# Mutating an antibody Fv against a DUF2442 domain-containing protein

Target sequence: MNTLAIKFDDHAVDVSFTKTSLHFVLADGREISAPLEWFPRLRDATDDERKNWRFIGNGLGVHWSKIDEDVSVKALMKGTD

Starting Fv: VH: EVQLVESGGGLVQPGGSLRLSCAASGFTFSSSHMSWVRQAPGKGLEWVSVILDSGRTKYADSVKGRFTISRHNSKNTLYLQMNSLRAEDTAVYYCARRDFGFDVWGQGTTVTVSS VL: DIVMTQSPSFLSASVGDRVTITCRASQGGNFGFVAWYQQKPGKAPKLLIYAVDNLQSGVPSRFSGSGSGTEFTLTISSLQPEDFATYYCQQGSISRPPTFGQGTKLEIK

Computed backbone of the complex, before any changes:
Amino acid sequence: MNTLAIKFDDHAVDVSFTKTSLHFVLADGREISAPLEWFPRLRDATDDERKNWRFIGNGLGVHWSKIDEDVSVKALMKGTD
Amino acid sequence: EVQLVESGGGLVQPGGSLRLSCAASGFTFSSSHMSWVRQAPGKGLEWVSVILDSGRTKYADSVKGRFTISRHNSKNTLYLQMNSLRAEDTAVYYCARRDFGFDVWGQGTTVTVSS
Amino acid sequence: DIVMTQSPSFLSASVGDRVTITCRASQGGNFGFVAWYQQKPGKAPKLLIYAVDNLQSGVPSRFSGSGSGTEFTLTISSLQPEDFATYYCQQGSISRPPTFGQGTKLEIK
């Protein structure tokens, strides 16, 4: 028996990188990849800079303090950013 | 349970200095971005300064070079050193935690700059 | 710098009315970092809405947010006596200086 109807939870619980993509794992089990080309500061960042991130809004967004970059997971899912 | 309490406001003459403090409790201060926001009498909100969890700081143009934001993580305290005060710095100064927006605010401390 | 312009600057309404306040950004790129605040006289601002349309904990469900691009709205579906206050929008990611709208004063008609 399913516990509930589909309840989206857009909060990220993990952040990672591939060669070409920024990757998020969401609390509801979905995974989102976005092209690194959309984020020049992250694309050009070192591995250390990329690893230095913190959740904001309990995972609705991510902040990279060394490169002053913010990404809204919610906005990525809507396709407006 | 999450609280911010400002102190250090008062009456000061133009050209004077004040140091504001903000005591934080109920959250992990060292992992938080902290800001000062002010409101002149009868006016809207004006951002003053931010200090990120990394220690990086930014200032509004109106205060750059005169104000210094700092933090003492082991004391859970945010500071604003205000030098070369002007009449237009008269305001209520709020300490605020920055997340997606400013999700926690203190009650403010009043700074009055008057001859 | 992104200027946030609220409309209207002043609003008179009756208890039970549906109220909408609009905030327009001078340019795009705020990427869902839009928040709304309520402020009553002599009190600190209170966060109502963050991330465009997320309701802050403890805020009544009659408050809602929407918008994208350069236009964002705060809606109060059925105005209550305690909702008469000044409302501010705010944009800006954590890494950039935030900017506030000039405020909308909501008064009883």

The site on this DUF2442 domain-containing protein centers on strands carrying R54, I56, L60, G61, H63 and D68 through S72. Loop residues G57, S65, K66 and T80 and helical residues K74, A75 and K78 complete it.

All structures and mutation effects here are computed, not measured. Numbering is sequential along each chain. Antibody residues are marked VH or VL, and unmarked residues belong to the target. Each candidate is built on the running best and replaces it only if predicted to be better.

## Candidate 1: VL I94Y

The predicted effect of VL I94Y on binding, judged against the starting Fv, is a reduction. In CDR-L3, VL I94 rests against I56 and H63 while its backbone hydrogen-bonds to D70. The variant has no reliable pose, but a tyrosine ring may be too bulky here.

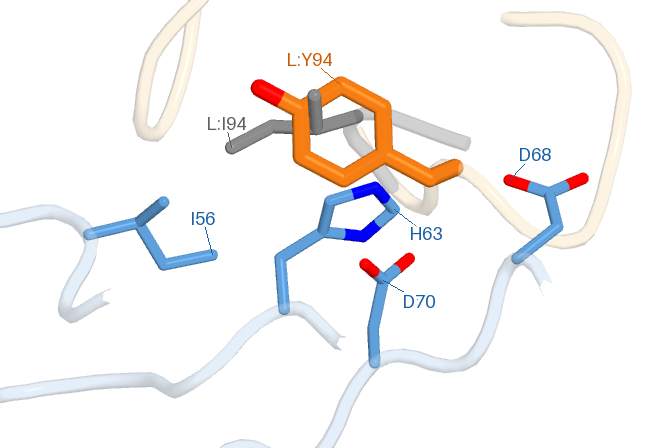
VL I94Y near I56, H63, D68 and D70, with the old side chain gray, the new one orange and target residues blue. These views use one predicted model apiece and draw its polar contacts as dashes; the text goes by what most predictions agree on, which may be fewer bonds.

## Candidate 2: VL I94K

Incorporating VL I94K is expected to reduce affinity. Lysine's placement is uncertain, but it would bring a charge to the nonpolar contact with I56. Both substitutions suggest that this spot suits a compact hydrophobic side chain.

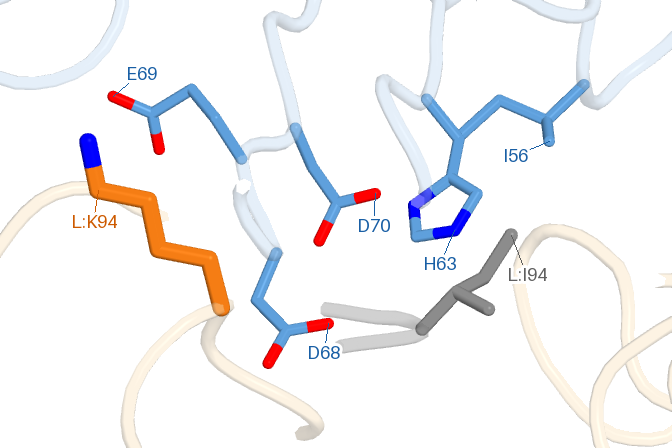
VL I94K laid onto the earlier design's pose, near I56, H63 and D68 through D70.

## Candidate 3: VL F33V

When VL F33V is modeled, the complex is destabilized. VL F33, in CDR-L1, lies across I56, D70 and S72. No dependable new contacts emerge, and valine is probably too small to cover that stretch.

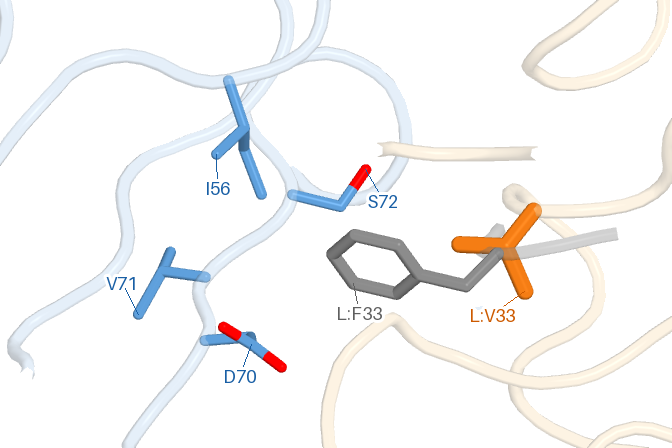
VL F33V beside I56, D70, V71 and S72.

## Candidate 4: VL S95I

VL S95I weakens predicted binding. VL S95, in CDR-L3, hydrogen-bonds to H63 and D70, contacts D68 and also binds D70 through its backbone. The new arrangement is unresolved, but losing the hydroxyl in such polar surroundings is a plausible cost.

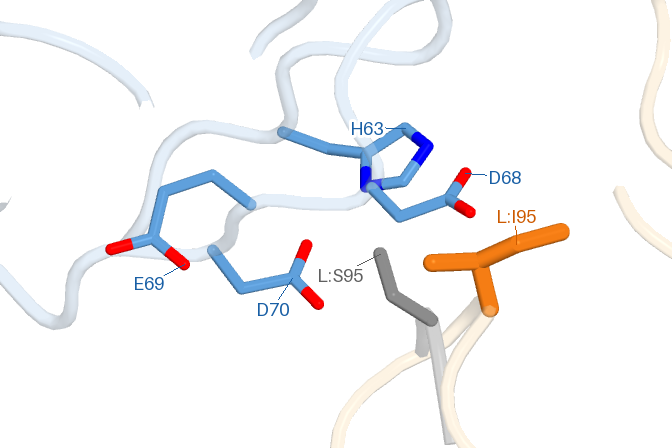
VL S95I near H63, D68, E69 and D70.

## Candidate 5: VH D99Q + VL S93H

Predicted affinity for the VH D99Q + VL S93H variant goes down. VH D99, in CDR-H3, touches I56 and hydrogen-bonds to the G57 backbone, while VL S93, in CDR-L3, hydrogen-bonds to D70. Larger side chains could upset either bond, but the pose is uncertain and the two effects cannot be separated.

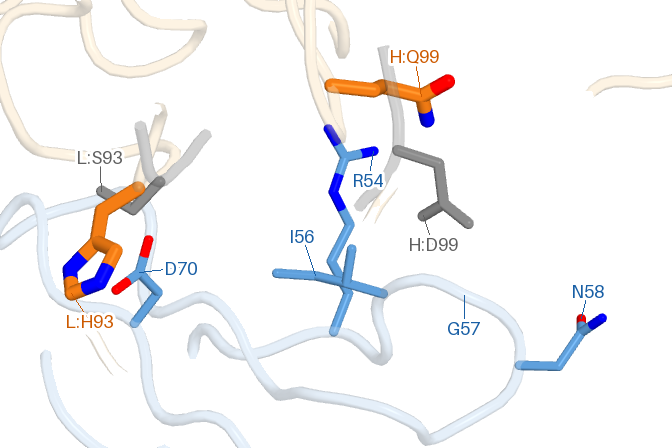
VH D99Q + VL S93H with R54, I56, G57, N58 and D70.

## Candidate 6: VL D53G

The computed effect of VL D53G is a drop in binding relative to the running best. VL D53, in CDR-L2, forms a salt bridge with K74. The variant cannot be placed reliably; glycine offers no charge to pair with the lysine and may also loosen the loop.

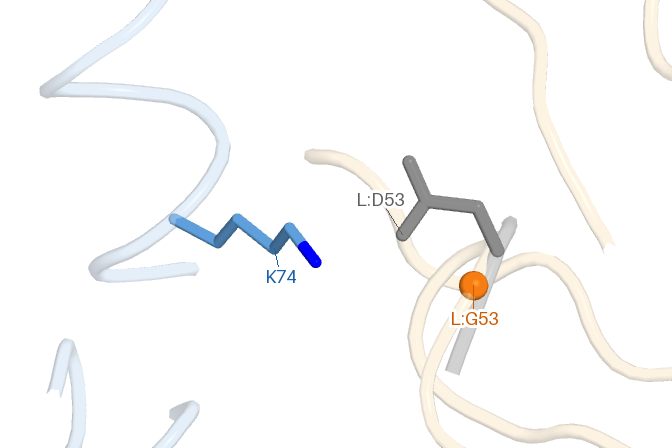
VL D53G beside K74.

## Candidate 7: VL F31Q + VL D53Y

Incorporating VL F31Q + VL D53Y is predicted to lower affinity. VL F31, in CDR-L1, only grazes A75, whereas VL D53 holds the K74 salt bridge. Removing that charge again could explain the result, though the pose is unclear and the glutamine may contribute.

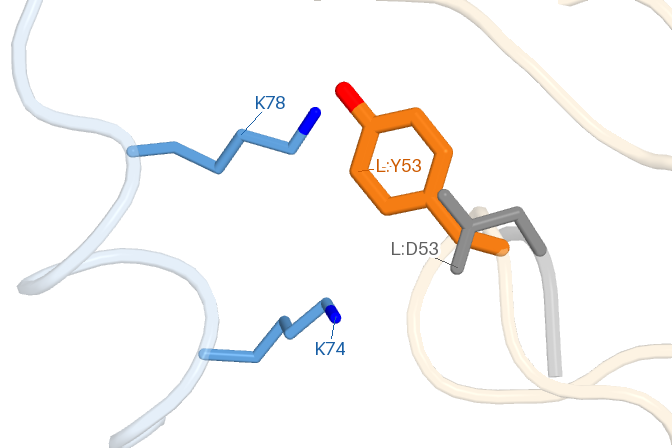
VL D53Y near K74 and K78.

## Candidate 8: VL F31Y

Modeling VL F31Y gives a more stable complex, and this becomes the running best. Like the phenylalanine, VL Y31 brushes A75, and it now lightly meets S72 too. Elsewhere, VH H33 gains a hydrogen bond to H63 and VL-distant VH L52 settles against the same histidine. The tyrosine's own faint contacts do not explain the gain, which may reflect a small shift of the whole Fv.

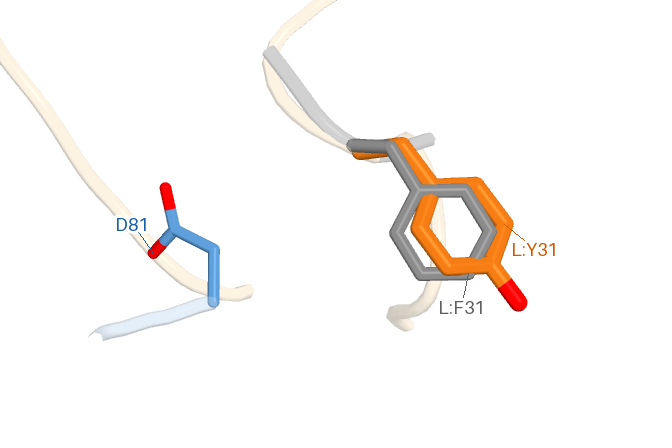
VL F31Y with the target's D81.

## Candidate 9: VH D99I

VH D99I greatly weakens predicted binding. Isoleucine might seem a match for neighboring I56, but its side chain cannot replace the aspartate's hydrogen bond to the G57 backbone. With no trustworthy pose, that loss is only a likely cause.

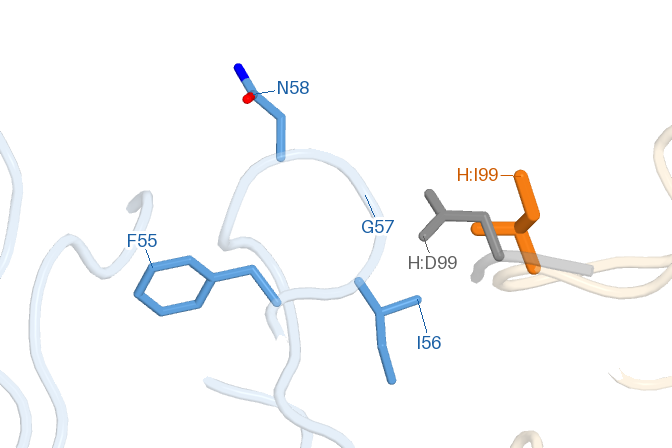
VH D99I beside F55, I56, G57 and N58.

## Candidate 10: VH D53Y + VL D53S

Predicted affinity falls sharply for VH D53Y + VL D53S. In the running best, VH D53 in CDR-H2 forms a salt bridge with R54 and hydrogen-bonds to S65, while VL D53 pairs with K74 and K78. The variant finds no settled position, plausibly because both chains lose an acid facing basic residues. Neither mutation's share is known.

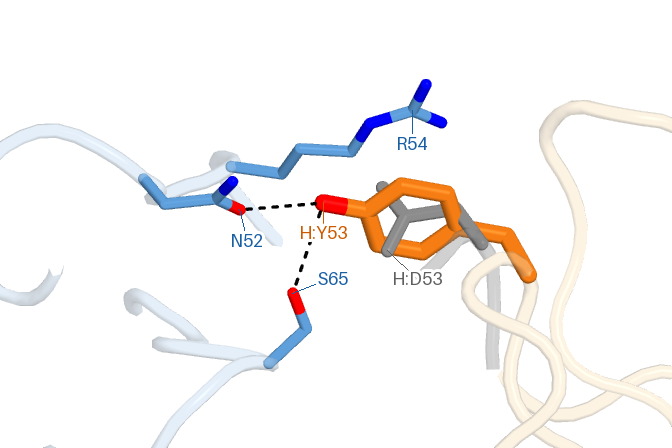
VH D53Y near N52, R54 and S65.

## Candidate 11: VL F33L

Judged against the running best, VL F33L reduces computed binding. Leucine is larger than valine, yet it too leaves the pose uncertain. The patch formed by I56, D70 and S72 seems to favor a broad, flat ring.

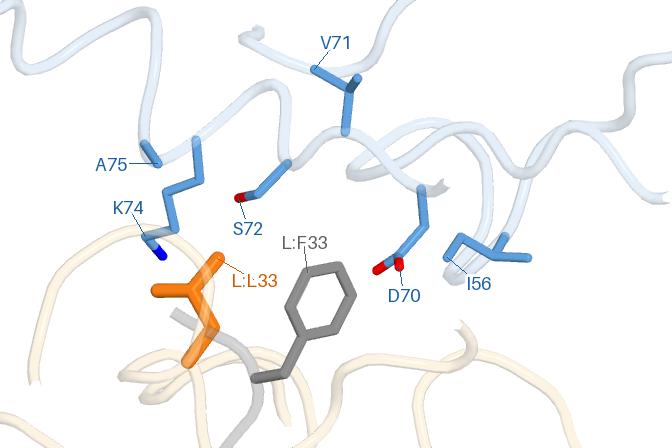
VL F33L with I56, D70, V71, S72, K74 and A75.

## Candidate 12: VL Y31I

Incorporating VL Y31I is expected to cost affinity. VL Y31 makes only glancing contact with S72 and A75, and isoleucine's contacts cannot be established, so the interface offers little explanation. An aromatic residue may help shape CDR-L1.

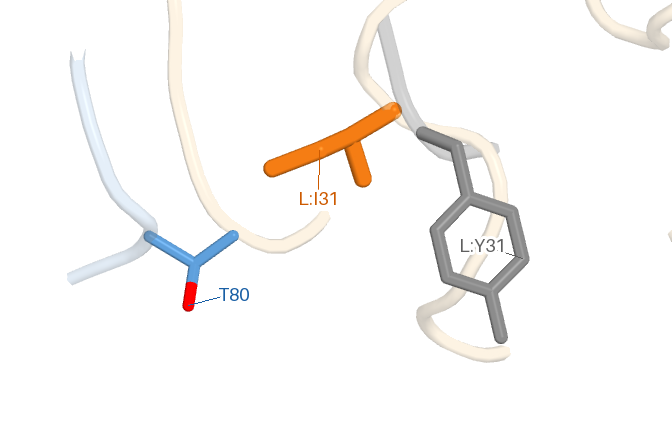
VL Y31I with the target's T80.

## Candidate 13: VH R56L + VL S95D

When VH R56L + VL S95D is modeled, the complex is strongly destabilized. VH R56, in CDR-H2, lies against D68 and hydrogen-bonds to the K66 backbone. VL S95 now touches D68 and E69 and hydrogen-bonds to D70. Removing a positive charge and adding a negative one beside this acidic strand probably causes repulsion, though the pose is unreliable and neither mutation is isolated.

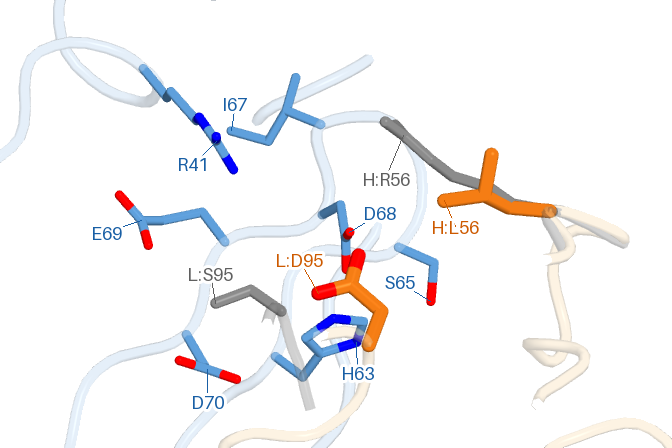
VH R56L + VL S95D laid onto the earlier design's pose, near H63, S65 and I67 through D70.

## Candidate 14: VH L52Y + VL F33I

VH L52Y + VL F33I is predicted to weaken binding severely. VH L52, in CDR-H2, leans on H63, and VL F33 covers I56, D70 and S72. No clear pose results. Losing the VL ring fits the valine and leucine outcomes, and the tyrosine may add crowding near H63.

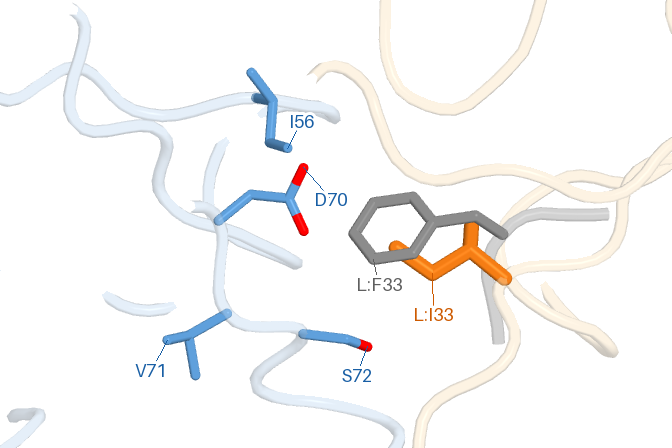
VL F33I beside I56, D70, V71 and S72.

## Candidate 15: VH H33F

Predicted affinity for the VH H33F variant goes up, making it the running best. This CDR-H1 position trades a hydrogen bond to H63 for packing against both R54 and H63. A phenyl ring suits the flat faces of arginine and histidine, which may outweigh the lost bond. Meanwhile, VH L52 loses contact with H63, and the VL G67 backbone gains a hydrogen bond to K78.

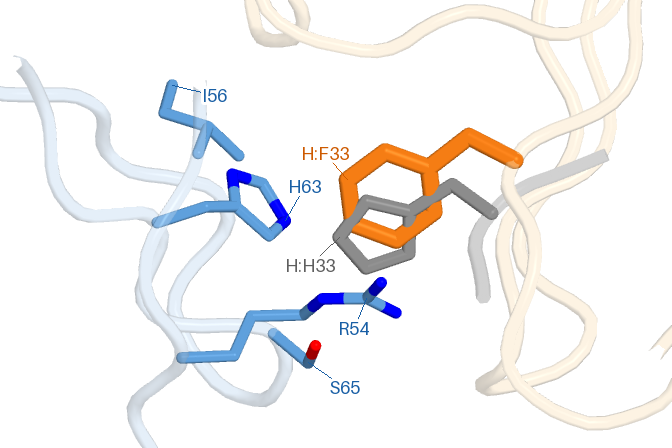
VH H33F among R54, I56, H63 and S65.

## Candidate 16: VH F100Y + VL Q56E

The predicted effect of VH F100Y + VL Q56E on binding is an improvement, and both are carried forward. In CDR-H3, VH F100 sits against I56, G57, L60 and G61. Tyrosine keeps that packing except at G61 and adds a hydrogen bond to S72. VL position 56, in CDR-L2, has no lasting target contact before or after. The new hydroxyl is an appealing explanation, but neither mutation is tested alone.

Elsewhere, VL Y31 packs against A75 and K78, the VL G29 backbone hydrogen-bonds to the target's D81, and the VL G67 bond disappears.

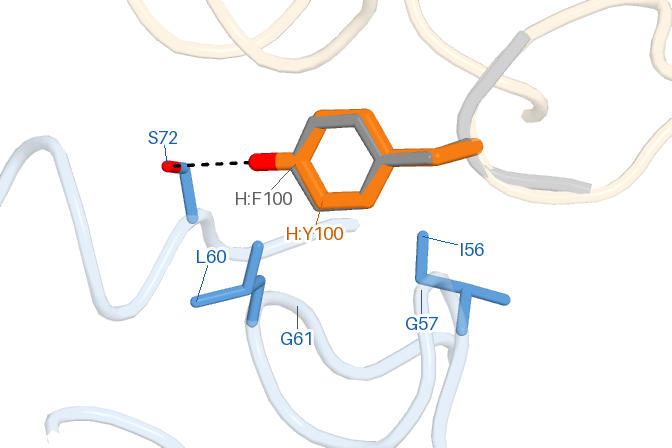
VH F100Y with I56, G57, L60, G61 and S72.

## Candidate 17: VL N54T

Incorporating VL N54T is predicted to boost affinity, and it joins the running best. In CDR-L2, asparagine and threonine both touch L60 and hydrogen-bond to K74. VL R96 gains a salt bridge with E69, while the recent VL G29 bond and VL Y31 packing are lost. Threonine's methyl group may suit L60, but the unchanged local contacts leave the cause open.

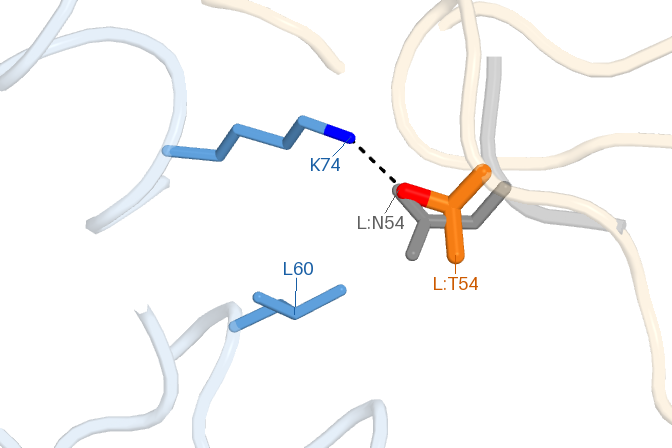
VL N54T beside L60 and K74.

## Candidate 18: VH D99N

When VH D99N is modeled, the complex becomes less stable. Asparagine keeps the hydrogen bond to the G57 backbone but no longer packs against I56. VH R56 gains a salt bridge with D68, while VL I94 loses contact with H63 and VL S95 with E69. The G57 bond alone appears insufficient, so aspartate's charge or exact fit probably matters too.

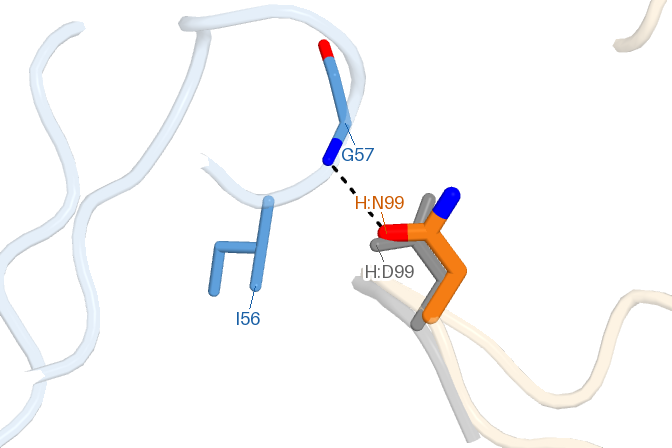
VH D99N beside I56 and G57.

## The resulting design

The overall best is candidate 17, carrying VH H33F + VH F100Y + VL F31Y + VL N54T + VL Q56E. Its modeled interface is confidently placed, and it is predicted to bind far better than the starting Fv.

Final Fv: VH: EVQLVESGGGLVQPGGSLRLSCAASGFTFSSSFMSWVRQAPGKGLEWVSVILDSGRTKYADSVKGRFTISRHNSKNTLYLQMNSLRAEDTAVYYCARRDYGFDVWGQGTTVTVSS VL: DIVMTQSPSFLSASVGDRVTITCRASQGGNYGFVAWYQQKPGKAPKLLIYAVDTLESGVPSRFSGSGSGTEFTLTISSLQPEDFATYYCQQGSISRPPTFGQGTKLEIK

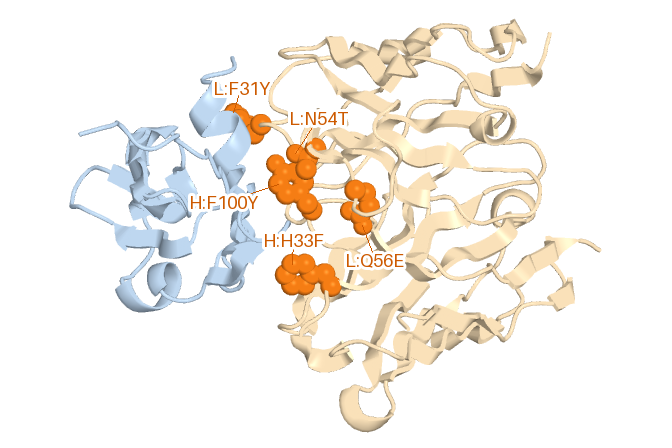
The final complex, with the target pale blue, the Fv pale orange and the side chains that differ from the start as orange spheres.

## What this target wants from a binder

The predictions favor hydrophobic coverage around I56, supplied by compact VL I94 and the rings of VL F33 and VH Y100. The latter also reaches L60 and hydrogen-bonds to S72. Phenylalanine is preferred over histidine at VH 33, against R54 and H63, and aspartate is preferred at VH 99, beside the G57 backbone.

Around this core, the modeled interface matches charges. VH D53 meets R54, and VL D53 meets K74 and K78. The acidic strand takes VH R56 and VH K58 at D68, VL R96 at E69, and the small hydroxyls of VL S93 and VL S95 at D70. Some of these preferences rest only on contacts or paired mutations. VL T54 and VL Y31 are also favored, for less evident reasons.

The predictions argue against aliphatic replacements for VL F33, bulky or charged residues at VL 94, and a hydrophobic residue at VL 95. They also discourage removing acids that face the target's basic residues, or swapping VH D99 even for its closest neutral relative.